The starting design is a 63-residue minibinder, two helices joined by a loop, modelled against the quinol monooxygenase YgiN from Solirubrobacter. Nothing here is measured: every structure and every effect is predicted.

Target sequence: MAYDPPVPESVLAITRIHGLAGRRDELRALMQATERAVAQEAGCRTYRFAAMLDDPDEYVHVQEWADEAAWVAHQRSTAFRDYQQALFDLLARPSDMEVHRGATRSRPEPSGLPDPRALD

Starting binder: MSEEIKALIRELEAEMEKLFEILEPYYVAGGSVSLEEAERYRPFFNALGIVKAKRDKLKKLLE

In silico complex, binder last:
Amino acid sequence: MAYDPPVPESVLAITRIHGLAGRRDELRALMQATERAVAQEAGCRTYRFAAMLDDPDEYVHVQEWADEAAWVAHQRSTAFRDYQQALFDLLARPSDMEVHRGATRSRPEPSGLPDPRALD
Amino acid sequence: MSEEIKALIRELEAEMEKLFEILEPYYVAGGSVSLEEAERYRPFFNALGIVKAKRDKLKKLLE
């Protein structure tokens, strides 16, 4: 009888990135190149940077990985190491990252119908 | 000549690996460290940049 093990839990990391105003074009080019390079990595579900509406030098980075192993492999990849090397002197201050594990990736679902017997 | 350049590349890549190991906690944190911690990593990022530039220049000679 085949055993079907549980699906590994995904990893979602959200990072606030504080760019130097005088290096905006360089930082954005680095971010775009990094998105392209990382999208090819195994287990990458999402890897996107966005600028804040009210501050063009404040960014949110969203990354989602199929499992912890994929995220660890990314942290050791040439693409990530090159990004972090180039990024280090483009920041006004250190980034702020939070990590979420065990999140279920889904679309919102409609509510179920009320149990018709609940009013009895 | 070609073998001498390849040997230098291997030496520089070995040095890069030592620097990657030192920087590992920074990478795992995604750079989300205190300002004081970031400044302690700065010399290692500077060294990595220098070593990588030398390695890349030598690799271009083999093209």

On the binder's first helix, Phe20 rests on target Arg81, Glu24 pairs with Arg76, Tyr26 meets Phe88, Tyr27 lies against Phe80, Arg81 and Gln84, and the backbone of Val28 hydrogen-bonds to Gln75. In the loop, Ser32 hydrogen-bonds to the target backbone at Ser95 and Met97. On the second helix, Leu35 touches target Pro94, Arg42 reaches Phe88 and Asp89, Phe45 covers Gln85 and Phe88, and Leu48 leans on Gln85.

Every swap is made in the binder, on the best design so far, called the template. Swaps carry forward only when a variant beats it.

Q: I need a binder at least as good as the template. Does swapping Glu24 to Asp, Tyr27 to Ser and Gly31 to Thr clear that bar?

A: No, it is predicted to fall far short, with no reliable placement on the target. Asp has less reach toward target Arg76, Ser lacks the ring that lay against Phe80, and Thr adds bulk to the loop. Any of these could be responsible.

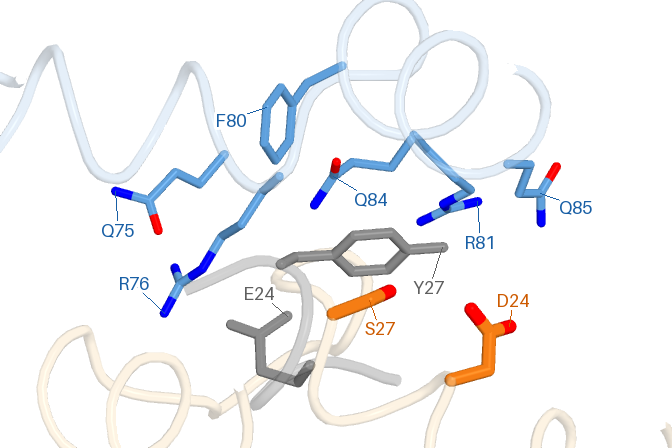
Tyr27 to Ser and Glu24 to Asp, with old side chains gray, new ones orange, and target residues including Arg76, Phe80 and Arg81 blue. Each close-up shows one of several predicted models, with close polar atoms joined by dashes; the description keeps to bonds found in a majority of the models.

Q: Is swapping Glu24 to Lys, Ala29 to Gly and Leu48 to Arg bad news for binding?

A: Yes, the prediction is very bad news, and no convincing complex forms. Lys puts a positive charge where Glu paired with target Arg76, Gly tends to loosen helices, and Arg replaces the leucine on target Gln85. Their effects cannot be separated here.

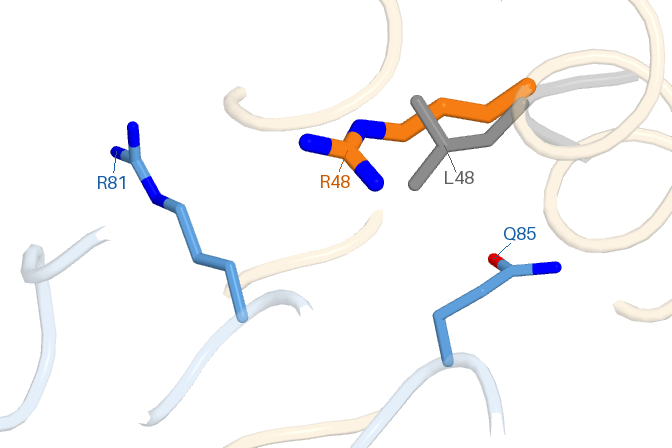
Leu48 to Arg near target Arg81 and Gln85, overlaid on the template's pose.

Q: How does Leu48 to Arg alone look for binding?

A: Very poor; predicted binding deteriorates sharply. This swap suffices to leave the binder without a dependable pose. Leucine packs against target Gln85, and a long, positive replacement may fit badly there, especially with target Arg81 nearby.

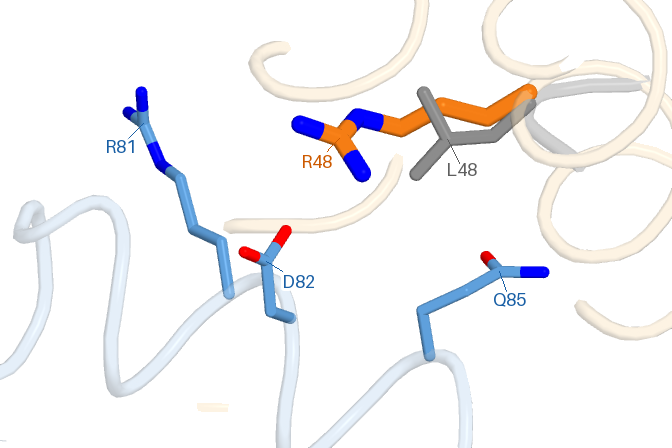
Leu48 to Arg, overlaid on the template's pose beside target Arg81, Asp82 and Gln85.

Q: Does swapping Phe20 to Val, Val33 to Arg and Ala38 to Gly weaken or strengthen the binder's grip?

A: It greatly weakens the modelled grip, leaving the pose uncertain. Val offers target Arg81 less surface than Phe does. Binder positions 33 and 38 only graze the target, though glycine at 38 could destabilize the second helix.

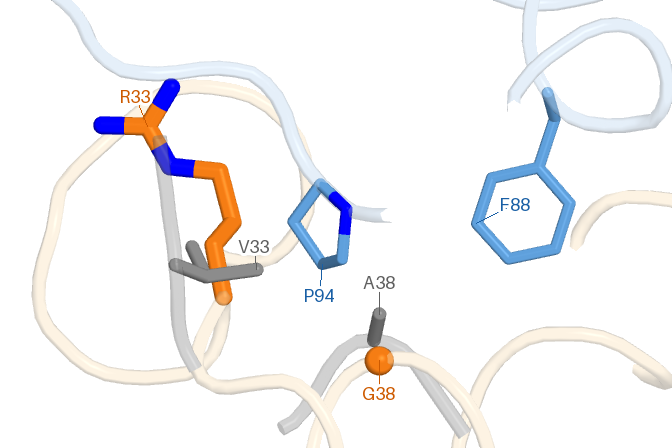
Val33 to Arg and Ala38 to Gly, superimposed on the template's pose near target Phe88 and Pro94.

Q: Were the binder to carry Phe20 to Tyr, Val28 to Arg and Ala38 to Phe, how would it fare?

A: Better than the template, by prediction, so all three swaps carry forward. Tyr20 stays on target Arg81. Arg28 keeps the backbone bond to target Gln75, adds another hydrogen bond to it and packs against Val72 and Gln75, despite approaching the like-charged Arg76. Phe38 covers target Phe88, Leu91 and Pro94, a hydrophobic patch that alanine hardly reached. Binder Lys52 also gains a salt bridge to Asp82. No single swap can claim the gain.

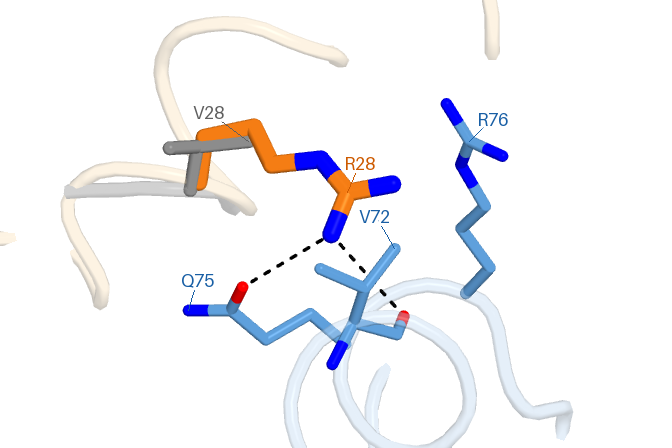
Val28 to Arg beside target Val72, Gln75 and Arg76.

Q: Can the Phe38 to Met variant out-bind this new template?

A: No, it is predicted to roughly tie, so Phe38 stays. Met covers the same target Phe88, Leu91 and Pro94, suggesting that a long hydrophobic chain can stand in for the ring. Binder Arg28 also sits farther from target Arg76, with no net benefit.

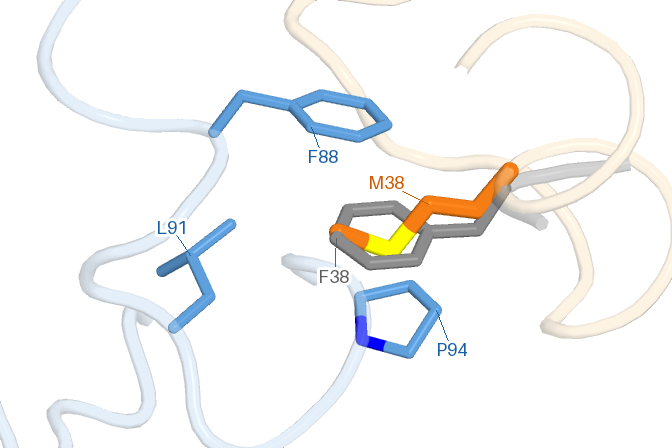
Phe38 to Met against target Phe88, Leu91 and Pro94.

Q: I need to at least match the template. Does swapping Leu35 to Tyr, Arg42 to Asn and Phe45 to Asp manage that?

A: No, it falls far short in the prediction, with no trustworthy pose. Asn cannot replace the salt bridge to target Asp89, and Asp trades the ring on Gln85 and Phe88 for a negative charge. Both are plausible causes, but neither is isolated.

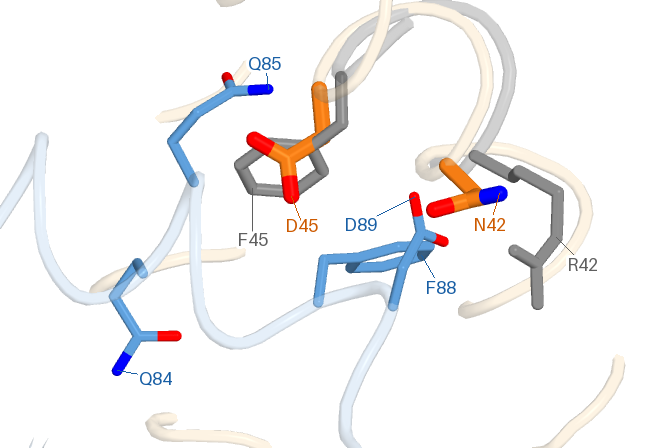
Phe45 to Asp and Arg42 to Asn, overlaid on the template's pose near target Gln85, Phe88 and Asp89.

Q: May I ask whether Tyr20 to Phe, Tyr26 to Glu and Phe38 to Val are bad news together?

A: Yes, very bad news for predicted binding; the binder finds no clear seat. Phe20 served in the starting design, so suspicion falls on the other swaps, each of which takes an aromatic ring away from target Phe88.

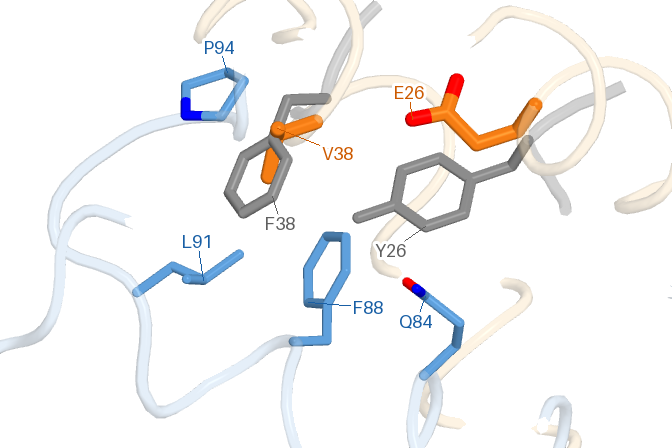
Phe38 to Val and Tyr26 to Glu, superimposed on the template's pose by target Phe88, Leu91 and Pro94.

Q: How does Phe38 to Ala look on its own?

A: Very poor; computed binding drops steeply and the pose becomes unreliable. Alanine is presumably too short to cover target Phe88, Leu91 and Pro94. This template clearly depends on the larger side chain, although the contacts do not explain why the starting design could dock with alanine here.

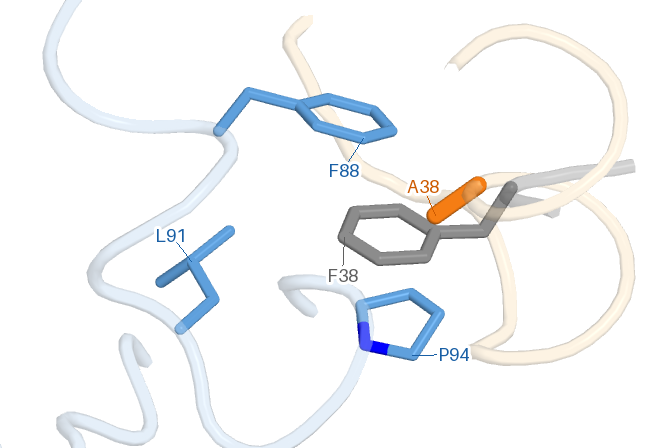
Phe38 to Ala, overlaid on the template's pose at target Phe88, Leu91 and Pro94.

Q: Could you advise whether Arg28 to Lys, Arg42 to Glu and Asn46 to Gln together weaken or strengthen the grip?

A: They weaken the predicted grip. Lys28 retains only the backbone bond to target Gln75. Glu42 still touches target Phe88, but faces Asp89 with a like charge where there was a salt bridge, which probably costs something. Gln46 makes no lasting contact, and binder Phe45 loses its backbone bond to Gln85.

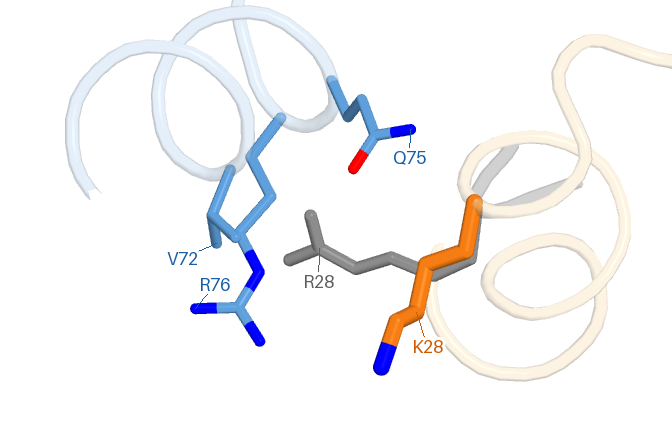
Arg28 to Lys beside target Val72, Gln75 and Arg76.

Q: Were the binder to carry Leu35 to Glu, how would it fare?

A: It is expected to be on par with the template, which stays unchanged. Glu rests on target Pro94 as Leu does, perhaps using its carbon stem while the charged tip stays in water.

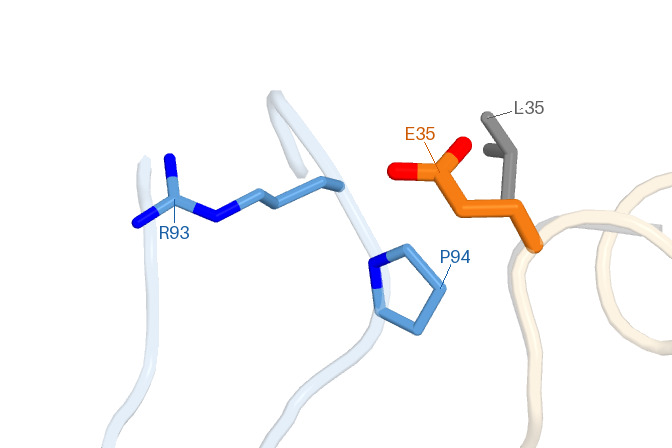
Leu35 to Glu near target Arg93 and Pro94.

Q: Can a variant with Tyr20 to Leu, Gly31 to Glu and Lys52 to Arg out-bind the template?

A: No, it is predicted to fall far short, without a settled pose. Gly31 lies close to target Gln84, Pro94 and Ser95, where Glu may lack room. The other swaps alter the partners of target Arg81 and Asp82, so the cause remains open.

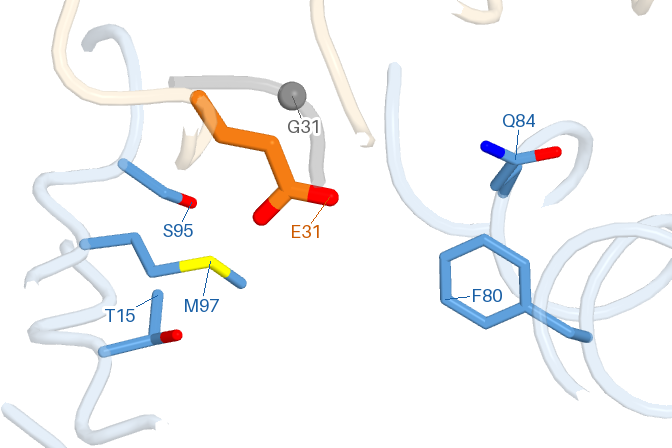
Gly31 to Glu among target Phe80, Gln84, Ser95 and Met97.

Q: With the template as the bar, does swapping Val33 to Lys, Leu35 to Tyr and Gly49 to Ser clear it?

A: No, its predicted binding falls far below. Lys33 has no stable partner, Tyr35 stays on target Pro94, and Ser49 only brushes Gln85. Binder Arg28 and Ser32 lose packing on Gln75 and Asp96 respectively, while binder Glu17 gains a salt bridge to Arg81 and Tyr41 reaches Phe88. These mixed changes do not explain so large a drop.

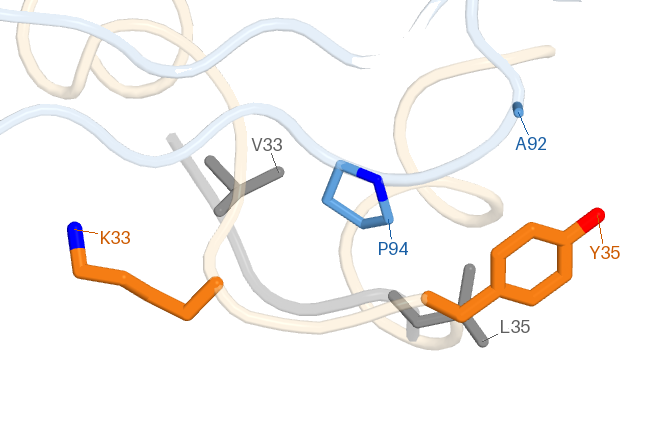
Leu35 to Tyr and Val33 to Lys near target Ala92 and Pro94.

Q: Is swapping Tyr27 to Asn, Gly31 to His and Phe38 to Leu bad news?

A: Yes, very bad news in the model, which cannot place the binder with confidence. Small, polar Asn probably covers target Phe80 poorly, His may crowd the loop against the target, and Leu may fit the Phe88 patch less well than Phe.

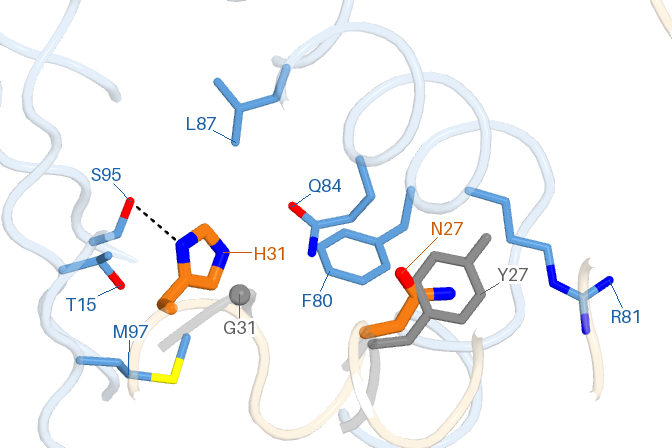
Tyr27 to Asn and Gly31 to His among target Phe80, Arg81, Gln84 and Ser95.

Q: How does Leu35 to Lys look for binding?

A: Unremarkable, with predicted binding about unchanged, so Leu35 stays. Lys only skims target Pro94. Since either charge is tolerated here, that packing seems to contribute little.

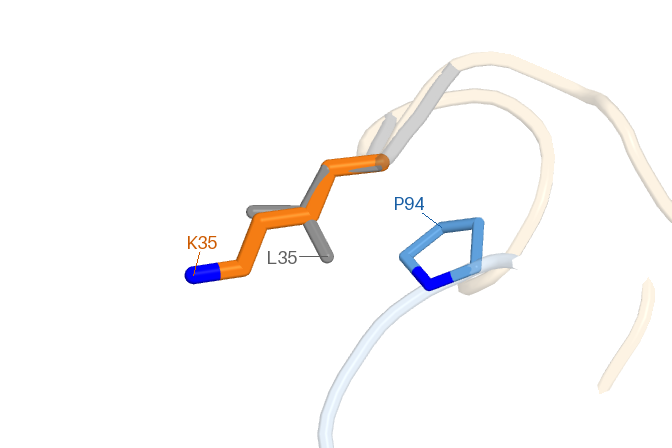
Leu35 to Lys beside target Pro94.

Q: Does Tyr27 to Leu weaken or strengthen the grip?

A: It strengthens the predicted grip, and this variant becomes the template. Leu keeps the packing on target Phe80 and Gln84 but leaves Arg81, which now forms a salt bridge with binder Glu17. Binder Phe45 loses its backbone bond to Gln85. A compact hydrophobic side chain may preserve the useful packing while freeing Arg81 for a charged partner.

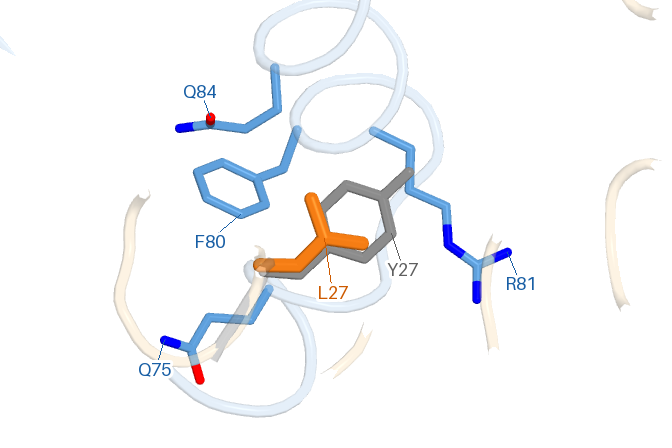
Tyr27 to Leu by target Phe80, Arg81 and Gln84.

Q: Were the binder to carry Tyr20 to Leu, Arg28 to Glu and Ser32 to Lys, how would it fare?

A: It is expected to do worse than the template. Leu20 still meets target Arg81, and Glu28 keeps the backbone bond to Gln75 while removing the like charge near Arg76. Lys32 gains a salt bridge to target Asp96 but gives up serine's hydrogen bonds to the backbone of Ser95 and Met97. That loss may outweigh the gains, which include binder Gly31 bonding to Ser95 and Tyr41 touching Phe88, but no swap is tested alone.

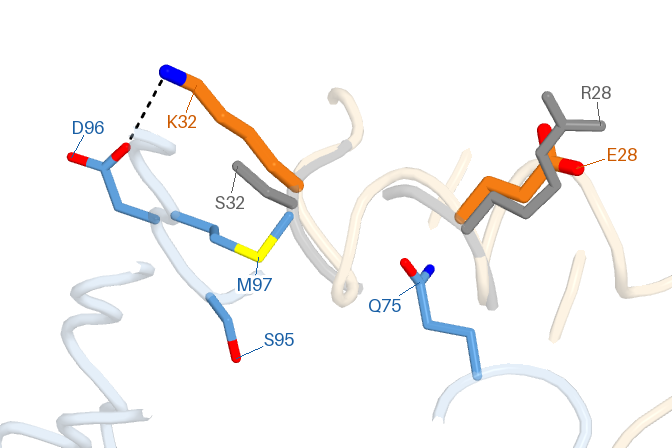
Ser32 to Lys and Arg28 to Glu with target Gln75, Ser95, Asp96 and Met97.

The best design overall carries Phe20 to Tyr, Tyr27 to Leu, Val28 to Arg and Ala38 to Phe. It is predicted to bind far better than the start, with a confidently modelled interface.

Final binder: MSEEIKALIRELEAEMEKLYEILEPYLRAGGSVSLEEFERYRPFFNALGIVKAKRDKLKKLLE

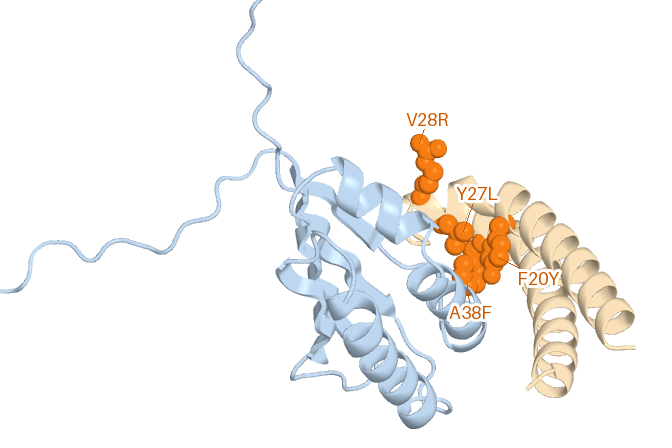
The final complex, with the target pale blue, the binder pale orange and side chains that differ from the start as orange spheres.

Against this target, the predictions favor a large hydrophobic side chain, Phe or Met, at binder position 38 to cover target Phe88, Leu91 and Pro94. They prefer Leu to Tyr at 27, against Phe80 and Gln84, and Leu to Arg at 48, against Gln85. Position 35 accepts Leu, Glu or Lys. Single swaps support each of these points.

Evidence from combined swaps is less certain. It favors keeping aromatic rings at binder positions 26 and 45 around target Phe88, Tyr20 on Arg81, Arg28 by Gln75, and a loop with Gly31 and Ser32 against the target backbone. The best model also pairs opposite charges: binder Glu17, Glu24 and Arg42 with target Arg81, Arg76 and Asp89 respectively.

The predictions most clearly disfavor Ala at 38 and Arg at 48. More tentatively, they argue against small polar residues at 27, added bulk at 31, and acidic side chains at 26, 42 or 45.